# Reading a nanobody interface with a PaaI family thioesterase

The starting design is a nanobody (VHH) with this sequence: EVQLVESGGGLVQPGGSLRLSCAASGYTSSILMMGWYRQAPGKGREFVAAILSSGSTVYADSVKGRFTISRDNSKNTVYLQMNSLRAEDTAVYYCAAILWGPEHYAYWGQGTQVTVSS

Its target is a PaaI family thioesterase from the Terrabacteria group: MISRGHYSPVFVTIGSTIHGGAIASLIDTAATVAAWSDNTVPENMRGTTVGLTVTYLAPAEGEDLRATARVLRRGRSLVYLDVEVQSVSGTSVARGLVTYKLG

This is the structural model for those sequences.
Amino acid sequence: MISRGHYSPVFVTIGSTIHGGAIASLIDTAATVAAWSDNTVPENMRGTTVGLTVTYLAPAEGEDLRATARVLRRGRSLVYLDVEVQSVSGTSVARGLVTYKLG
Amino acid sequence: EVQLVESGGGLVQPGGSLRLSCAASGYTSSILMMGWYRQAPGKGREFVAAILSSGSTVYADSVKGRFTISRDNSKNTVYLQMNSLRAEDTAVYYCAAILWGPEHYAYWGQGTQVTVSS
Repeated sequence: MISRGHYSPVFVTIGSTIHGGAIASLIDTAATVAAWSDNTVPENMRGTTVGLTVTYLAPAEGEDLRATARVLRRGRSLVYLDVEVQSVSGTSVARGLVTYKLG
Repeated sequence: EVQLVESGGGLVQPGGSLRLSCAASGYTSSILMMGWYRQAPGKGREFVAAILSSGSTVYADSVKGRFTISRDNSKNTVYLQMNSLRAEDTAVYYCAAILWGPEHYAYWGQGTQVTVSS
């Protein structure tokens, strides 16, 4: 049985000068890792991001970024994730909602 | 295609340590993450730990503080240092690599047995 409270956050970082596309890639990566970091593995050994929405909240200048991915819901094959991107100083830089097909 | 070869399994007493290795070969440039899953008799495979190409690490709650995943400078070999081993850690340990692409694919090693017993 899997519930919201049983998913550990996944942290992924990237360095220095940051373009908005790199932030979207960071969100996608963090969500992918969180989706695959589960107690079950799909029989077909496949996965893909099927939806990615990014809201950019603040510029990222000269600081490393940390993405924190949390599973909101794990269905039969679809994983719904929330990803928060913060600078190391604590500024909220972006937020992502990801739908990932695992299997 | 990627091939993964695990080594380092064995029999160890409770409280003991083992270090697993996984060497990747083939088309390794697209590896997003490498990691370890384990399968105890009669159970499905469960996630243990992973390391990303960036160096970021992820651990299952059941192994945090006891297991450490690492990678050599070549990024083609990952290690799992397992300390304070318990009977419930007994399983076949599989190395896995998740590759980038239009879809993400997982490749698996053949597994290495870890047995924790008195």

Residues are numbered sequentially along each chain, without an antibody scheme. All structures and outcomes here are predictions, and none has been checked by experiment.

The binder's CDR3 lies along a target strand and its adjoining loop. H104 and A106 form backbone hydrogen bonds with target G47 and M45, H104 also hydrogen-bonds to target Y100, and E103 makes a salt bridge with target R46. Binder L32, M33, L52 and I98 cover a target helix bearing T32, V33 and W36, while framework residues meet the loop beyond it. Each mutant is compared with its parent, the best design up to that point.

## 1. L52→Y + H104→Y

How does the binder fare with tyrosines at CDR2 position 52 and CDR3 position 104?

It scores far below the parent and cannot be placed reliably. In the parent, L52 rests on target V12 and V33, and H104 fits against target T32, G47 and Y100. Larger rings may crowd either site.

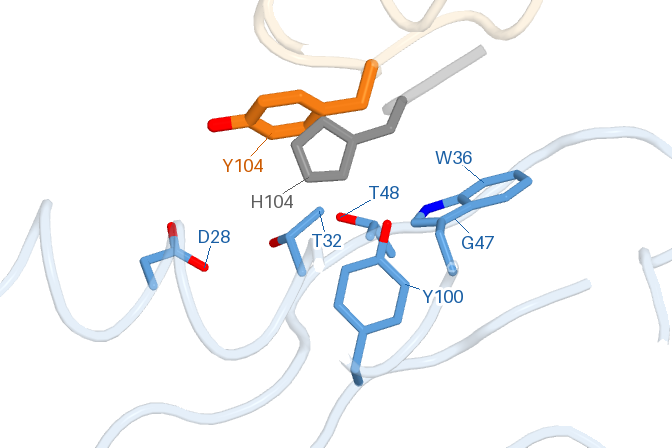
H104→Y is overlaid on the parent's pose near target T32, G47 and Y100, with the old side chain gray, the new one orange and target residues blue. Only one of the repeated predictions is pictured each time, with dashes for its possible hydrogen bonds; the text follows the consensus of the predictions, so the two can differ.

## 2. V58→P + E103→D

What follows from V58→P in CDR2 together with E103→D in CDR3?

Computed binding goes down. Position 58 leaves target V10, and D103 loses the salt bridge to target R46, perhaps because aspartate offers the same charge with less reach. Binder H104 also stops packing against target G47.

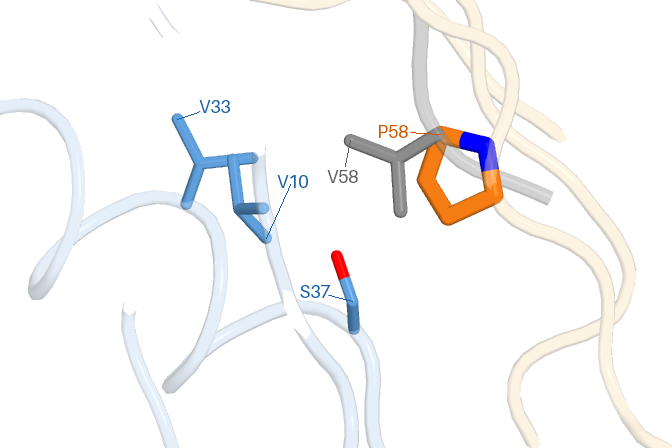
V58→P is shown with target V10, V33 and S37.

## 3. I98→L + Y105→I

Where does the CDR3 pair I98→L + Y105→I leave the design?

This mutant is superior by the score and becomes the parent. L98 still lies against target W36, and I105 against target R46, so position 105 needs no aromatic ring. The new shapes may fit more comfortably, but the unchanged partners do not explain the gain.

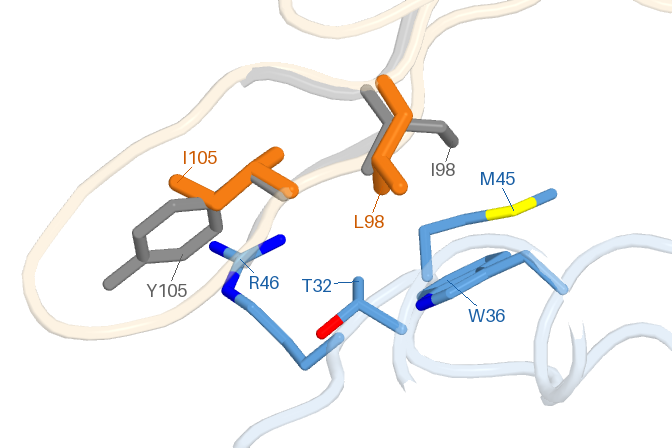
I98→L and Y105→I appear beside target T32, W36, M45 and R46.

## 4. L32→Y + L52→F

What happens when the helix-facing leucines of CDR1 and CDR2 both become aromatic?

The calculation disfavors the pair. Binder position 32 gives up target T32 and only grazes T29, while F52 keeps target V33 and trades V12 for T29. The binder shifts, its M33 leaving target V33 and its Y37 changing partners, possibly to accommodate the added bulk.

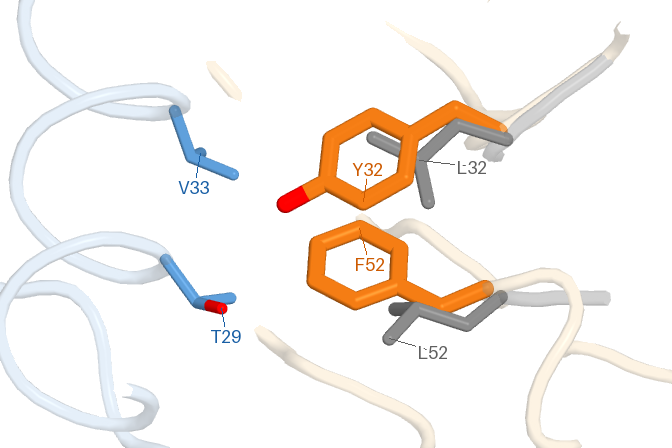
L32→Y and L52→F are shown near target T29 and V33, with the parent overlaid on the new pose.

## 5. L52→F + I105→L

How does L52→F do when paired with I105→L in CDR3?

Computed binding drops sharply, and no dependable pose emerges. The parent's contacts at stake are L52 with target V12 and V33, and I105 with target R46. A ring at 52 is again a suspect, though its effect is not isolated.

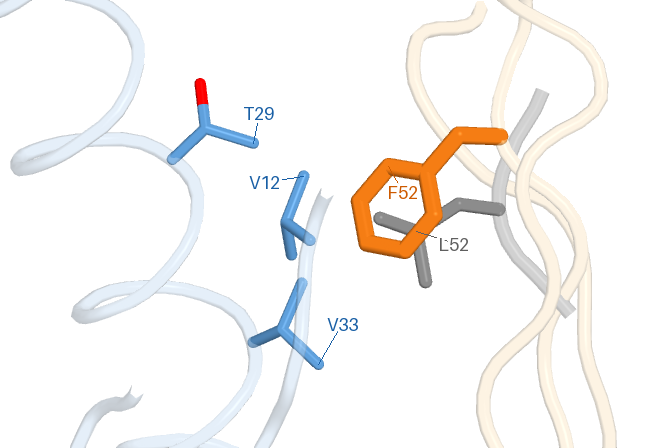
L52→F is drawn with target V12, T29 and V33.

## 6. S56→I + H104→Y

What is the effect of S56→I in CDR2 combined with H104→Y?

The mutant is far inferior by the score, and its placement is uncertain. Binder S56 only skims target F11, V12 and T13, whereas H104 is closely packed and hydrogen-bonded. Both tyrosine mutants at 104 fare badly, suggesting that room there is limited.

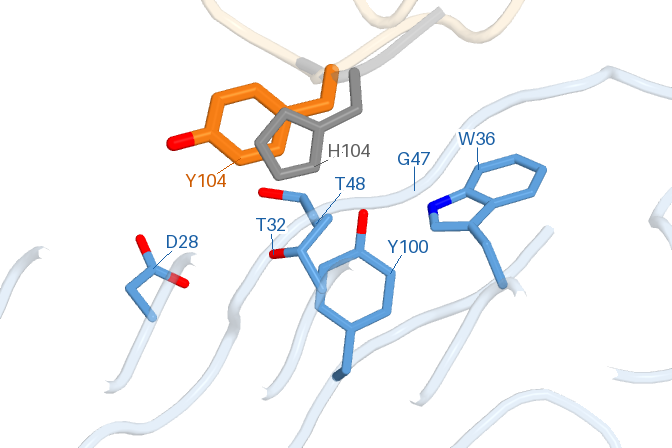
H104→Y appears among target T32, W36, G47 and Y100.

## 7. E103→R + I105→L

What does reversing a CDR3 charge with E103→R do alongside I105→L?

The result scores below the parent. L105 maintains contact with target R46, but R103 loses both the packing and the salt bridge that glutamate made there. Placing one positive side chain near another is the likelier cost.

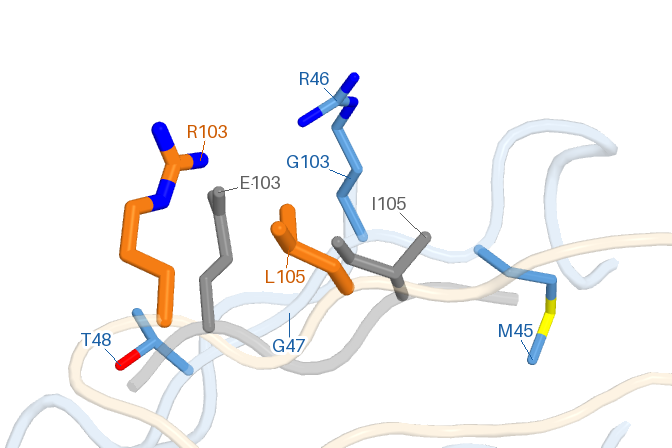
E103→R and I105→L are shown with target M45, R46, G47 and T48.

## 8. L98→Y + H104→I

How does CDR3 respond to L98→Y + H104→I?

The pair is strongly disfavored by the calculation, which finds no trustworthy pose. Isoleucine lacks the polar side-chain atoms to hydrogen-bond with target Y100, and tyrosine may be too large where L98 meets target W36. Either change could be responsible.

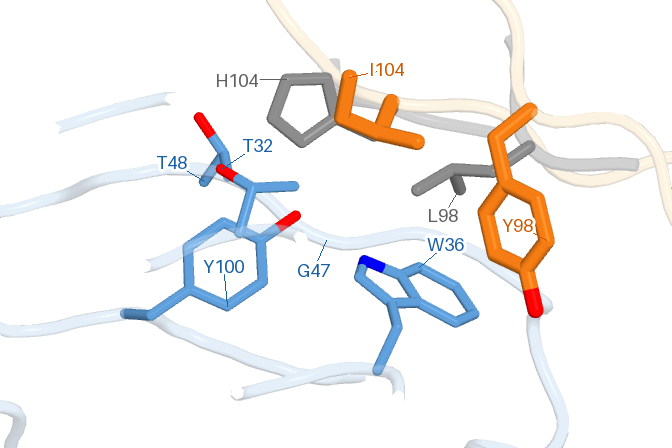
L98→Y and H104→I appear with target T32, W36, G47 and Y100.

## 9. L98→F + P102→Q

Which way does the score move with L98→F + P102→Q, both in CDR3?

The mutant scores below the parent. F98 still meets target W36, and Q102 makes a backbone hydrogen bond to target T48, but the binder moves. Its Y37 gains packing against target W36 while losing its hydrogen bond there and its contact with V41, and binder E46 leaves target N39. The larger ring may push the framework out of position.

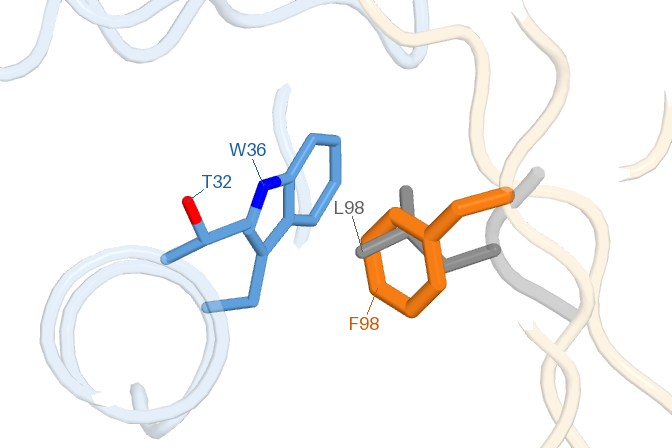
L98→F is shown beside target T32 and W36.

## 10. L52→F + I105→P

What comes of joining L52→F to I105→P?

Computed binding goes down steeply, leaving the pose unresolved. Besides possible crowding at 52, proline replaces the side chain resting on target R46. It also constrains the backbone between binder residues 104 and 106, which may disturb their hydrogen bonds to the target.

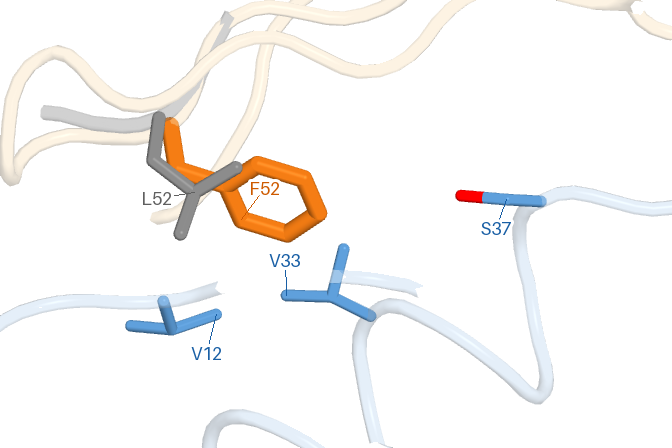
L52→F is overlaid on the parent's pose near target V12, V33 and S37.

## 11. L98→P + E103→A

How does L98→P + E103→A compare with the parent?

It is much inferior by the score, with no reliable placement. Alanine cannot form the salt bridge to target R46, and proline may distort the start of CDR3, where leucine covers target W36.

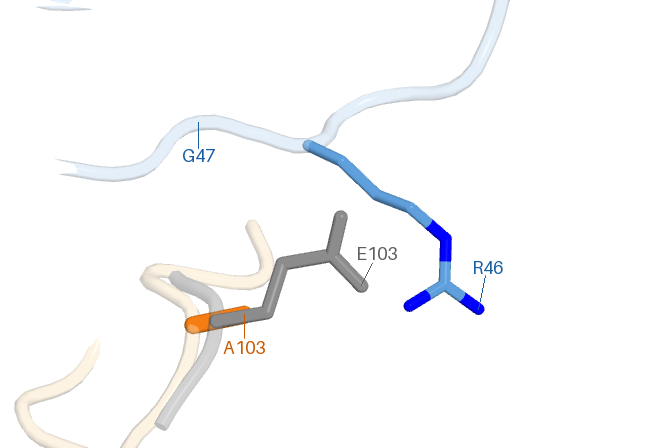
E103→A is drawn with target R46 and G47.

## 12. V58→L + L98→E

What does the calculation make of V58→L + L98→E?

It disfavors the mutant heavily and settles on no clear pose. Glutamate puts a charge where leucine lay against target W36, and burying an unpaired charge is usually costly. Enlarging binder V58, which touches target V10, may also contribute.

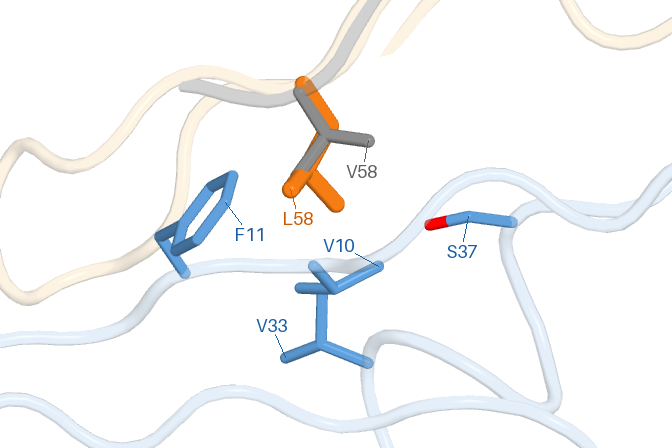
V58→L is overlaid on the parent's pose near target V10, F11, V33 and S37.

## 13. W100→R + H104→N

What happens when two CDR3 rings are replaced through W100→R + H104→N?

Computed binding goes up, and both changes carry forward. Binder W100 touched target T29, whereas R100 has no lasting partner. N104 gives up histidine's packing but retains the hydrogen bonds to target G47 and Y100. Given the tyrosine and isoleucine mutants, a compact polar residue seems to suit 104, although the gain could come from either change.

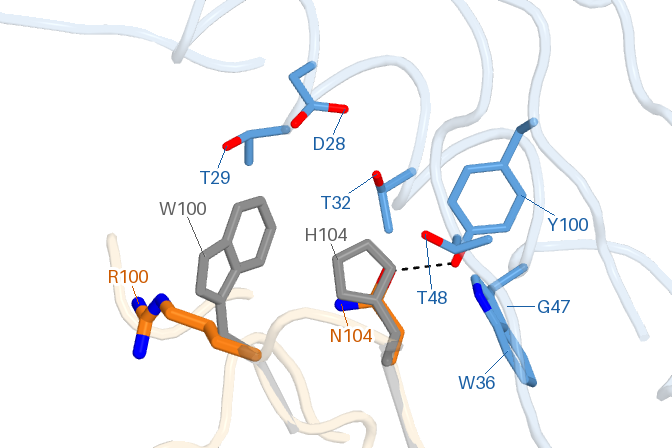
W100→R and H104→N appear with target T29, T32, G47 and Y100.

## 14. Y59→L + P102→E

Where do Y59→L in CDR2 and P102→E in CDR3 take the design?

It scores about level with the parent, which is retained. Neither residue at 59 steadily engages the target. Position 102 loses its backbone hydrogen bond to target T48, while binder R100 gains a hydrogen bond to target T29, and the two may offset each other.

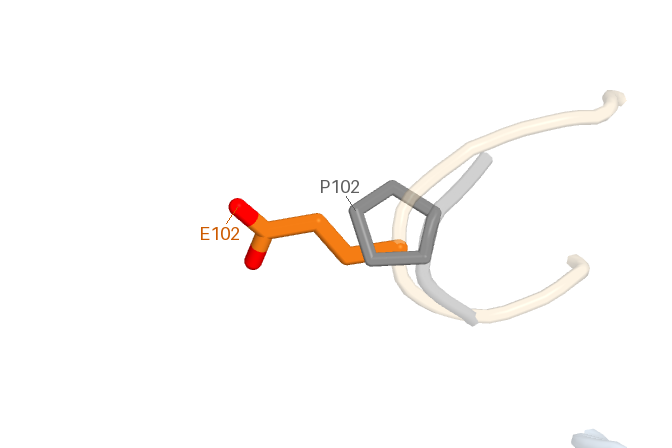
P102→E is shown with no target residue near enough to draw.

## 15. L52→V + S53→D

How do the neighboring CDR2 changes L52→V + S53→D fare?

They are favored by the calculation, making this mutant the parent. V52 keeps target V33 but releases V12, and binder L32 regains contact with target T32. Position 53 has no stable partner before or after. A smaller residue at 52 may let the binder settle against the helix, though a contribution from aspartate cannot be excluded.

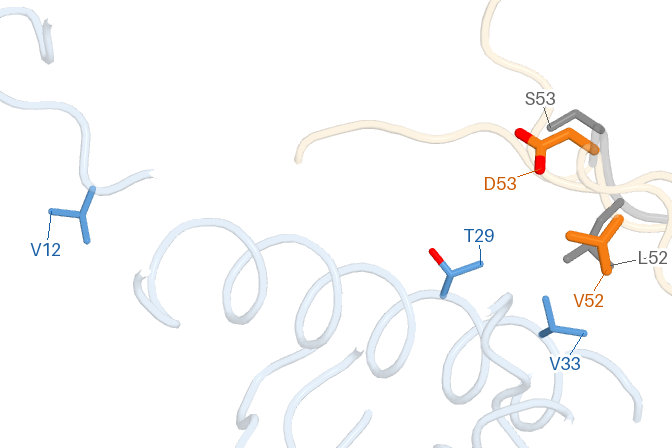
L52→V and S53→D are shown with target V12, T29 and V33.

## 16. L32→T + I105→P

What results from L32→T in CDR1 together with I105→P?

The mutant falls far below the parent in score. The smaller, more polar threonine loses target T32 and only brushes T29. Proline no longer holds target R46, and binder E103 stops packing there too. The loss plausibly reflects poorer coverage of both helix and strand.

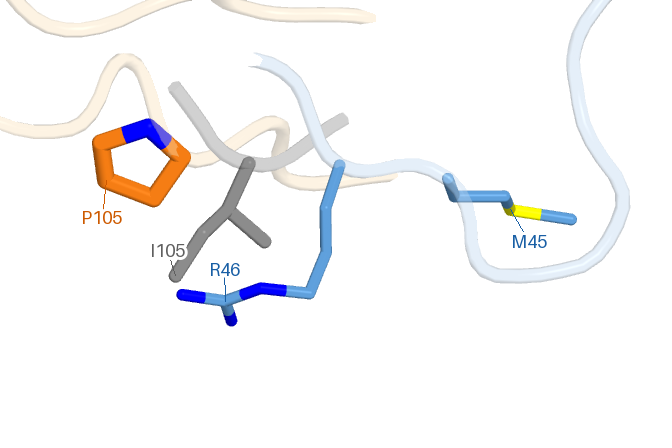
I105→P appears beside target M45 and R46.

## 17. L98→P + I105→T

What is the outcome of L98→P + I105→T in CDR3?

Computed binding goes down by a large margin. P98 still touches target W36, but T105 makes only glancing contact with target R46 and G47. The pose changes: binder M33 leaves target W36, and binder Y37 and F47 leave target D38. New contacts, including binder R45 with target V41 and M45, apparently do not compensate.

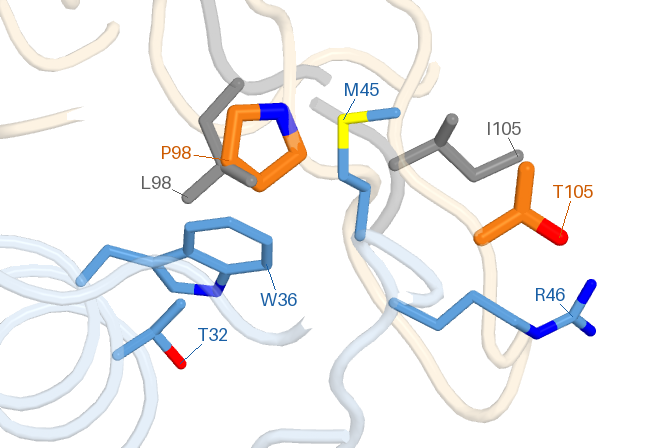
L98→P and I105→T are drawn with target T32, W36, M45 and R46.

## What this target wants from a binder

The best design is mutant 15, which carries L52→V + S53→D + I98→L + W100→R + H104→N + Y105→I. It scores far above the start, and its interface is predicted with confidence.

Its sequence is: EVQLVESGGGLVQPGGSLRLSCAASGYTSSILMMGWYRQAPGKGREFVAAIVDSGSTVYADSVKGRFTISRDNSKNTVYLQMNSLRAEDTAVYYCAALLRGPENIAYWGQGTQVTVSS

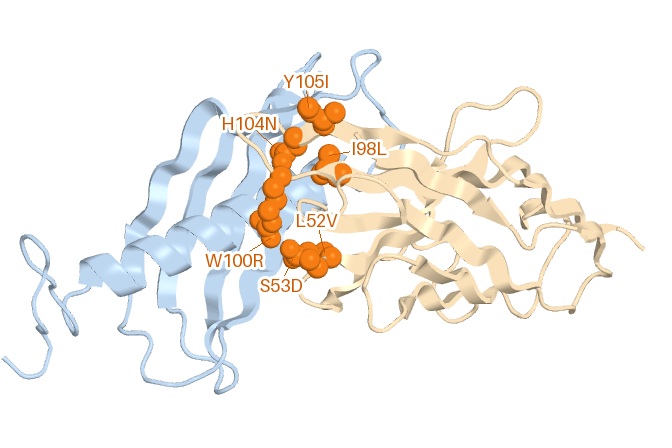
The final complex shows the target in pale blue and the binder in pale orange, with side chains that differ from the start as orange spheres.

The predictions favor a CDR3 whose backbone pairs with target G47 and M45 through binder N104 and A106. They prefer a compact polar residue at 104 that can hydrogen-bond to target Y100, with glutamate at 103 and isoleucine at 105 engaging target R46.

Against the target helix, they favor moderately sized hydrophobic side chains: binder L32 on target T32, V52 on V33, L98 on W36, and M33 on both V33 and W36. Framework residues Y37, E46, F47 and W108 cover the adjoining target loop, though none was varied. Binder positions 59 and 102 appear more tolerant.

Mutants are disfavored when they carry large aromatic rings at binder positions 32, 52, 98 or 104, proline at 98 or 105, a charge at 98, or a replacement for E103. Because every mutant combines changes, these preferences for individual positions remain inferences.